# Fitting a nanobody to a DUF4879 protein

The target is a DUF4879 domain-containing protein from Gammaproteobacteria, or possibly one domain of it: MELSHLQVELTDEAAPAPRQPAPPLTQMWVYAVGSSNCGWEYPAPGAFSTSCDHGGTQLRAVVLEIGYGSSPFAWMLGGLLPSSANYLTEMLCDQGGGMLGYCSPGQTVVGFLRYYNLDGHQSGNFSYQNTSTNSPWNTMSTNINIR

The starting binder is a nanobody: QVQLQESGGGLVQAGGSLRLSCAASGGTFPLNYMAWFRQAPGKAREFAAGISRSGGYIDYEDSVKGRFTISRDNAKNTMYLQMNSLKPEDTAVYYCAADHGYILEHRRRDEFYRYWGKGTQVTVSS

The two are predicted to dock like this:
Amino acid sequence: MELSHLQVELTDEAAPAPRQPAPPLTQMWVYAVGSSNCGWEYPAPGAFSTSCDHGGTQLRAVVLEIGYGSSPFAWMLGGLLPSSANYLTEMLCDQGGGMLGYCSPGQTVVGFLRYYNLDGHQSGNFSYQNTSTNSPWNTMSTNINIR
Amino acid sequence: QVQLQESGGGLVQAGGSLRLSCAASGGTFPLNYMAWFRQAPGKAREFAAGISRSGGYIDYEDSVKGRFTISRDNAKNTMYLQMNSLKPEDTAVYYCAADHGYILEHRRRDEFYRYWGKGTQVTVSS
Repeated sequence: MELSHLQVELTDEAAPAPRQPAPPLTQMWVYAVGSSNCGWEYPAPGAFSTSCDHGGTQLRAVVLEIGYGSSPFAWMLGGLLPSSANYLTEMLCDQGGGMLGYCSPGQTVVGFLRYYNLDGHQSGNFSYQNTSTNSPWNTMSTNINIR
Repeated sequence: QVQLQESGGGLVQAGGSLRLSCAASGGTFPLNYMAWFRQAPGKAREFAAGISRSGGYIDYEDSVKGRFTISRDNAKNTMYLQMNSLKPEDTAVYYCAADHGYILEHRRRDEFYRYWGKGTQVTVSS
């Protein structure tokens, strides 16, 4: 199965630098888990595990971040992933009314979807952490057990 | 586990009104977006209206805009759809849907909704 929303190509981190100090990380959770067996699943924030039994030739995790971090680390089964595992980053902009969306020219980037390639794994714990680029330098962590 | 229960469907004459309710129960995280989808006989299920948790973002499919009004009462965990000036083409099973995500590009597409009700029938006679 080919996951239609995903590119296995270059990480797209070309978000414009904020004109003011970048806001800190305030929310971060595993937004989606995708696999050849299940397609995309969107777990509840803070879910212990996925509902679908994932696996197959492709396995992906997507982390949603609100705010700016510059020290991402990701693990699969406790093994540190190379930075190249983050193969795509999509920018999110404030759309009002408590909603986000993909950015149009001139909008301020407020968050990110960070896509991780986990191919070669069928199941296990995916963990992620990041640290805010600026004060207060807070570190946030999230994880999920992929079935 | 979040559960959604629709009510308020029924038979109504063209030009009439109905008010649908969708009560949410269970779960430990906020439902950041709720929506009504509808499925007419022999057709695919389609988005009708959606509302963010704050009520600050509301979206209507063109065919219902101006006639349907979506609202939400977070204290009661209930979403409503006021349907006025009903037409025979509004005949469908109406489904309540909800999700924790708040990305706009996903909000009209049924594959991005984790929770669904069983549906309530609305029949508009000519």

The site combines the target's strand residues Q27, W29, Y31, L64, L92 and M99 to Y102 with its loop residues L6, V8, Y42 to P45, G97 and G98. Numbering is sequential along each chain, without an antibody scheme. Every structure and binding effect here comes from computation, not experiment. Each step edits the best design so far, the incumbent, and is compared with it.

## CDR2 and the front of CDR3

What does S to Y at position 52 do? This CDR2 serine hydrogen-bonds to the target's G97 backbone and rests on its M99. Computed binding goes down sharply, and no reliable pose emerges. The ring may be too bulky here.

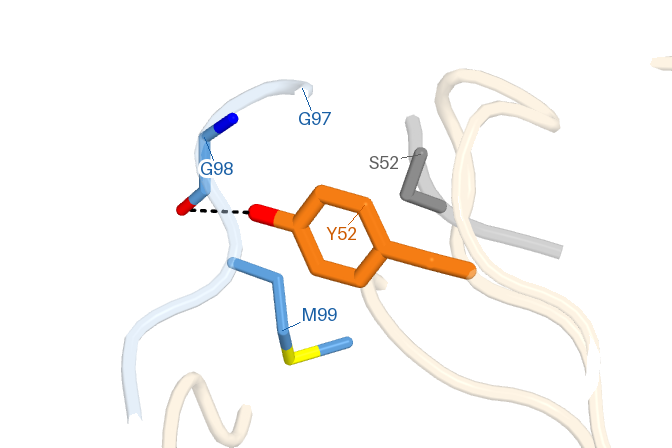
S to Y at 52 near target G97, G98 and M99, with the old side chain gray, the new one orange and the target blue. Here and below, any dashes link polar atoms that lie close in one sampled model; the text goes by what most predictions agree on, which may be fewer bonds.

What about Y to F at position 57, H to P at 100 and G to I at 101? Binder Y57 touches target M99, H100 touches target A44 and P45, and G101 grazes target Y31. The trio comes out ahead in the prediction and becomes the incumbent. The pose shifts: F57 only brushes M99, P100 keeps P45, and I101 reaches target Q27, W29 and L64. Hydrogen bonds to target G97 and Q27 are lost, while binder I103 and H106 gain target Y102. New hydrophobic packing plausibly helps, but no edit can claim the gain alone.

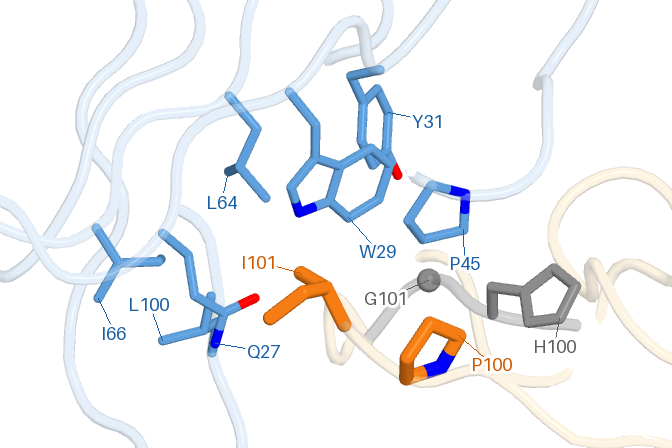
G to I at 101 and H to P at 100, with target Q27, W29, P45 and L64.

## CDR3 against the aromatic patch and strand

How does E to M at position 111 fare? The glutamate lies against target Y42. The edit is expected to hurt. Methionine hardly reaches that ring, suggesting that added hydrophobicity is of little use unless it packs.

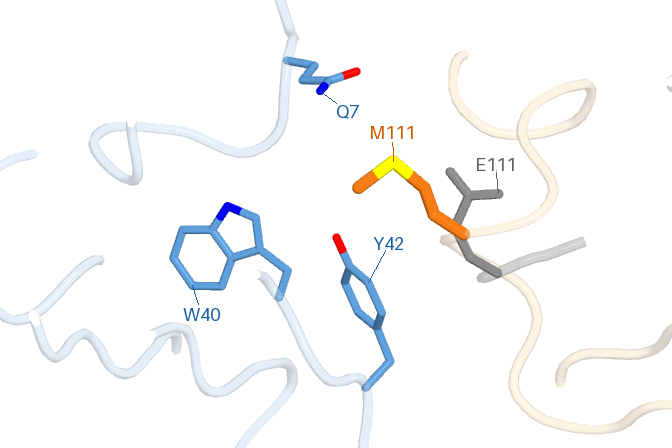
E to M at 111, with target Q7, W40 and Y42.

What follows from Y to S at position 115, where the tyrosine covers target A44? The variant ranks lower. Serine makes no lasting contact and is probably too short.

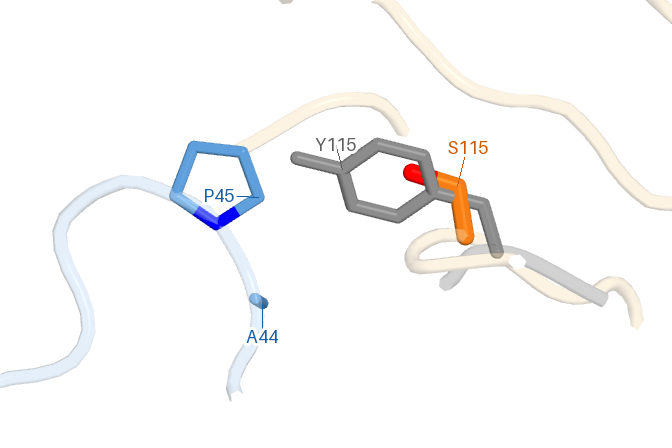
Y to S at 115, with target A44 and P45.

And E to N at position 105? The glutamate lies along target G101 and Y102, hydrogen-bonding to the latter's backbone. The predicted loss is large, leaving no trustworthy pose. The shorter asparagine may not reach that backbone.

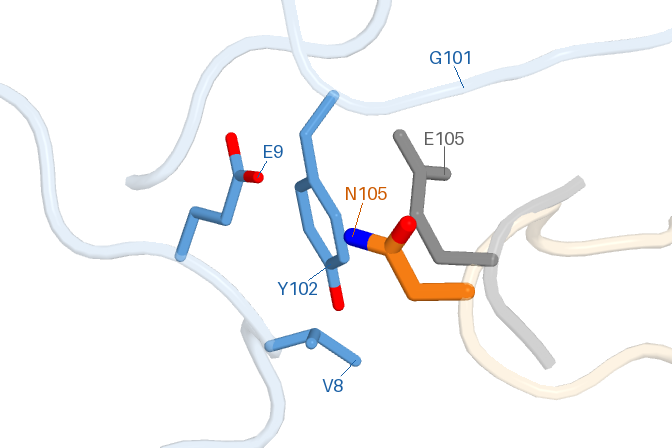
N in place of E at 105, laid onto the incumbent's pose near target G101 and Y102.

What does R to I at position 114 change? The arginine touches target W29, Y31, Y42 and A44, and hydrogen-bonds to the backbone of Y31 and P43. Computed binding goes down. The pose shifts, and isoleucine retains only A44. It lacks arginine's reach, hydrogen-bond donors and positive charge, which likely suit these rings and carbonyls.

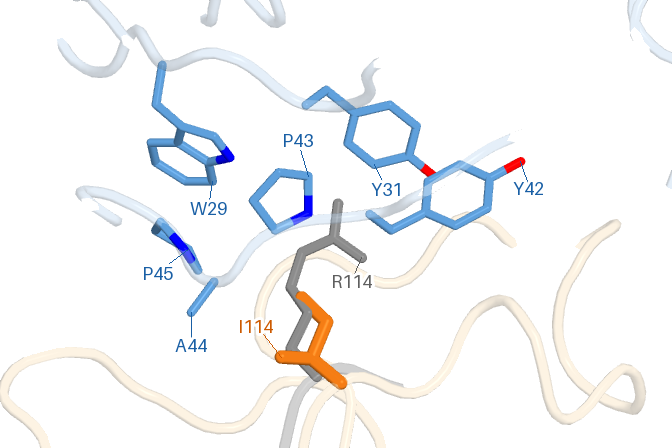
R to I at 114, with target W29, Y31, Y42, P43 and A44.

## Around the M99 to Y102 strand and the Y42 loop

How do S to K at position 52, I to V at 101 and L to V at 104 combine? Binder S52 touches target M99, and I101 touches target Q27, W29 and L64. Binder L104 meets target Q95 and M99 and pairs its backbone with target L100. The variant comes out far behind in the prediction. Yet K52 hydrogen-bonds to target G97, V101 trades Q27 for L100, and V104 keeps the pairing. Binder R114 loses target W29, but the contacts hardly explain so large a drop.

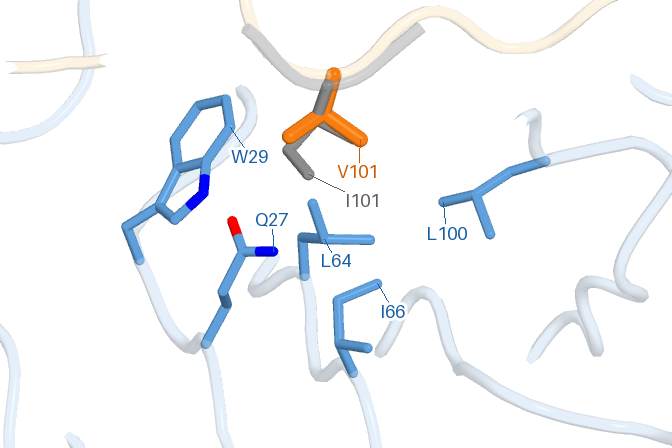
I to V at 101, with target Q27, W29, L64 and L100.

What happens with H to G at position 106? The histidine packs against target Y102 and hydrogen-bonds to it. The edit is expected to hurt badly, and the model finds no settled pose. Glycine removes both interactions and may loosen the loop.

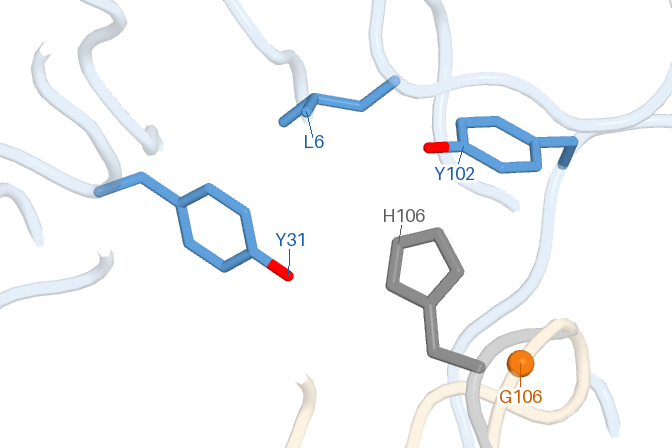
G in place of H at 106, laid onto the incumbent's pose near target L6, Y31 and Y102.

What of E to T at position 111, R to Y at 114 and Y to L at 115? The old residues contact, respectively, target Y42, the aromatic patch and A44. This ranks far lower, without a dependable pose. Disturbing three neighboring contacts probably adds up, though their shares are unknown.

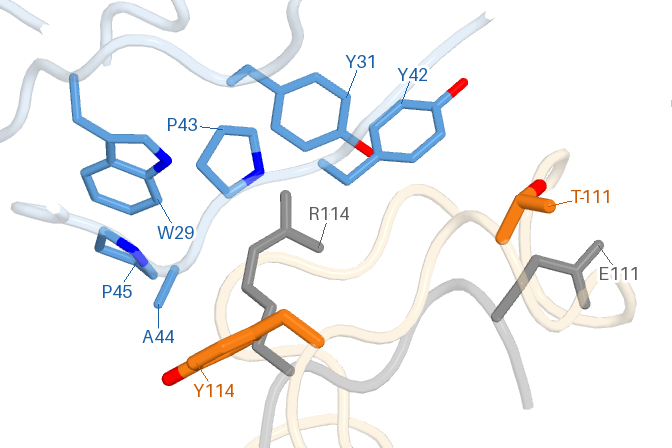
R to Y at 114 and E to T at 111, with target W29, Y31 and Y42.

Now G to D at position 56, E to D at 105 and R to N at 109? Binder G56 has no steady partner, E105 holds target G101 and Y102, and R109 skims target V8. Computed binding goes down steeply, and the placement is uncertain. Aspartate keeps the charge at 105 but is short like asparagine, hinting that length matters, although the other edits may contribute.

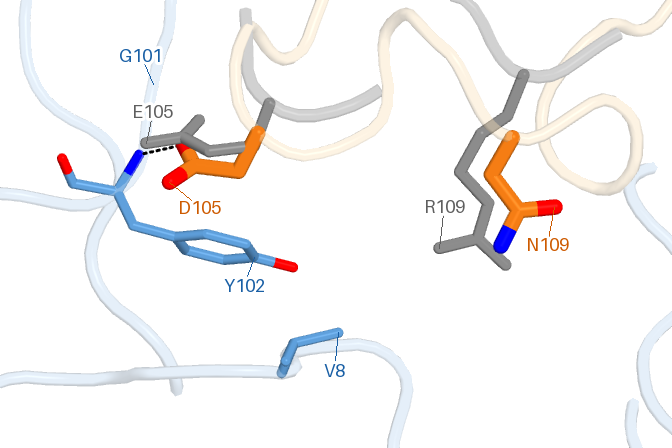
E to D at 105 and R to N at 109, with target V8, G101 and Y102.

## CDR1 and both flanks of CDR3

What comes of Y to F at position 33, L to F at 104 and R to E at 114? Binder Y33, in CDR1, and L104 both touch target M99, while R114 spans the aromatic patch. The result is a large predicted loss with no credible pose. Putting negative charge near backbone carbonyls is a likely cause, but is not tested alone.

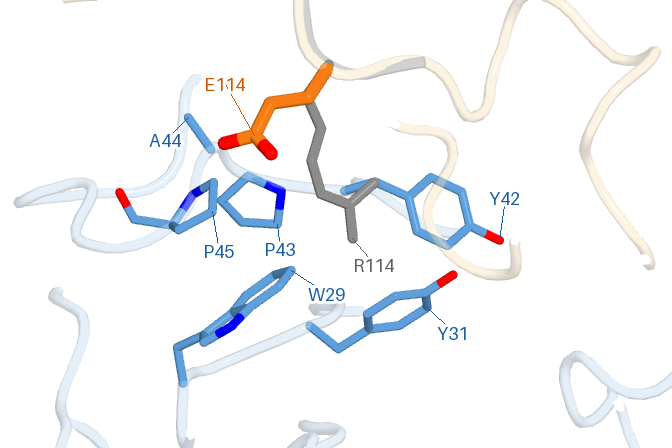
E in place of R at 114, laid onto the incumbent's pose near target W29, Y31, Y42 and P43.

How does F to E at position 112 turn out? The phenylalanine sits against target Y42. The variant ranks far lower and cannot be placed reliably. A carboxylate is probably a poor substitute for ring-to-ring packing.

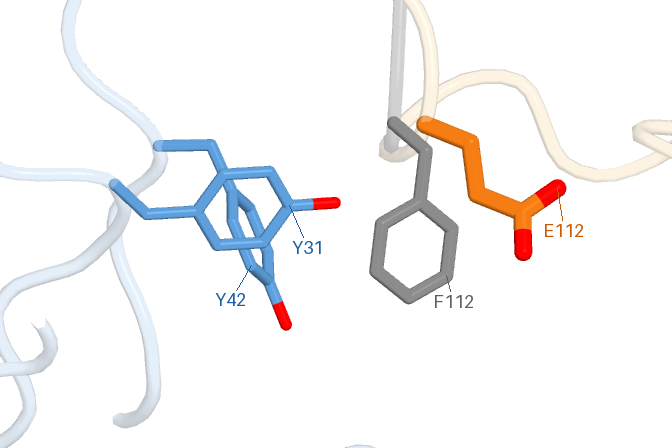
E in place of F at 112, laid onto the incumbent's pose near target Y31 and Y42.

What about I to L at position 101, which touches target Q27, W29 and L64? Leucine comes out behind in the prediction. It trades Q27 for target Y31 and L100, while binder H106 loses its hold on target Y102. Moving the branch point may nudge the loop out of place.

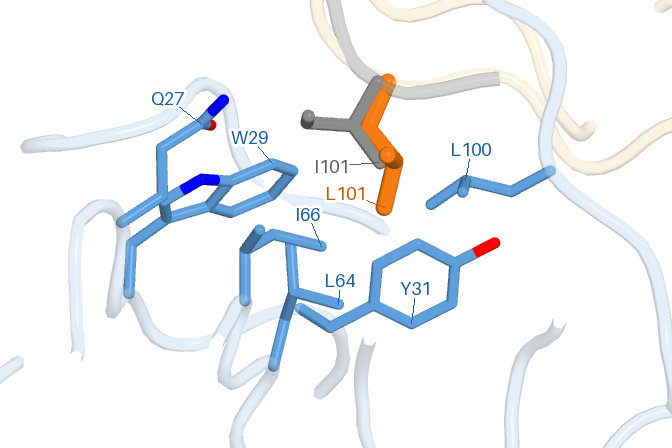
I to L at 101, with target Q27, W29, Y31, L64 and L100.

What does Y to A at position 33 do to a residue resting on target M99? Computed binding goes up greatly, making this the incumbent. Alanine has no steady contact, but binder S54 now packs against target G97 and R109 against target V8, while I101 leaves target Q27. Removing the ring may let the loops seat better, so a contact is not necessarily an asset.

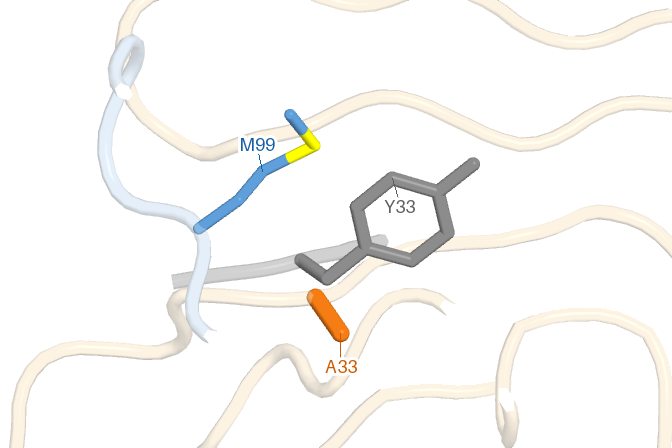
Y to A at 33 beside target M99.

And F to I at position 112, where the ring now touches target L6 and Y42? The predicted loss is large. Isoleucine keeps only Y42, binder F29 loses target P45, and binder I103 loses target Y102. Taken with the glutamate result, this suggests the position needs a broad ring, beyond mere hydrophobicity.

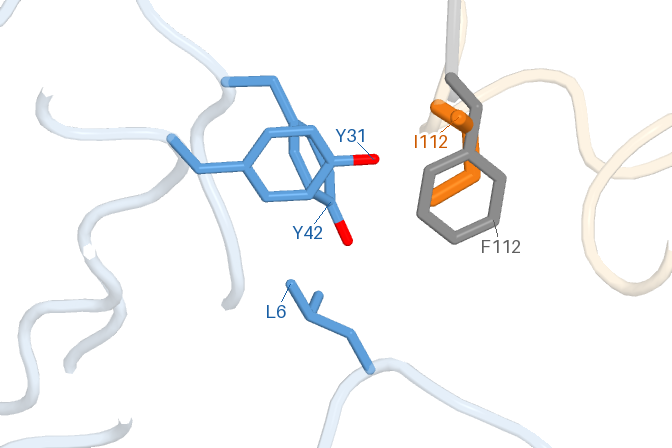
F to I at 112, with target L6, Y31 and Y42.

What does Y to N at position 102 change? This binder tyrosine touches target M99 and pairs its backbone with target L100. The variant ranks about level, so the incumbent stays. Asparagine preserves both interactions, suggesting that the main chain does most of the work.

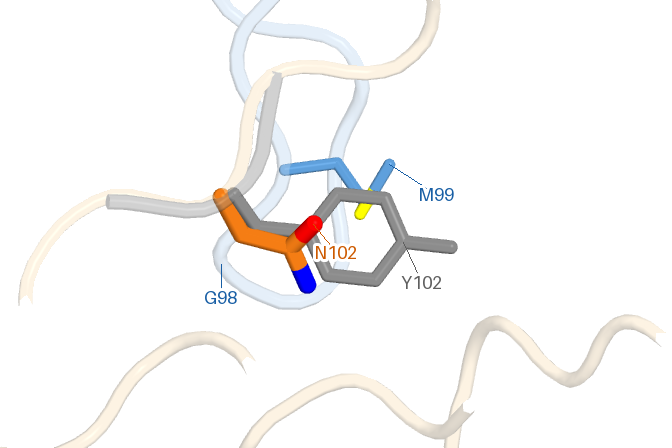
Y to N at 102, with target G98 and M99.

## What the target wants

The best design, far ahead of the start in predicted binding, carries A33, F57, P100 and I101: QVQLQESGGGLVQAGGSLRLSCAASGGTFPLNAMAWFRQAPGKAREFAAGISRSGGFIDYEDSVKGRFTISRDNAKNTMYLQMNSLKPEDTAVYYCAADPIYILEHRRRDEFYRYWGKGTQVTVSS

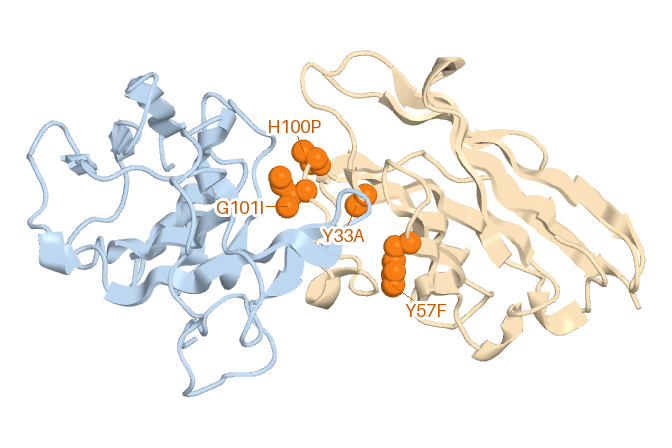
The final complex, with the target pale blue, the binder pale orange and the changed side chains as orange spheres.

The predictions favor a CDR3 whose backbone pairs with target L100 through positions 102 and 104, with some side-chain freedom at 102. They favor isoleucine over leucine at 101, against target W29 and L64, and a long glutamate at 105 and histidine at 106 to hold target Y102.

Across the target's aromatic patch and neighboring loops, they favor arginine at 114 for packing and backbone hydrogen bonds, an aromatic ring at 112, glutamate at 111 and tyrosine at 115. Near target M99, they favor small residues: alanine at 33 and serine at 52. The edits to avoid, by these predictions, add bulk at those two positions, shorten 105, 106 or 115, or replace R114 or F112.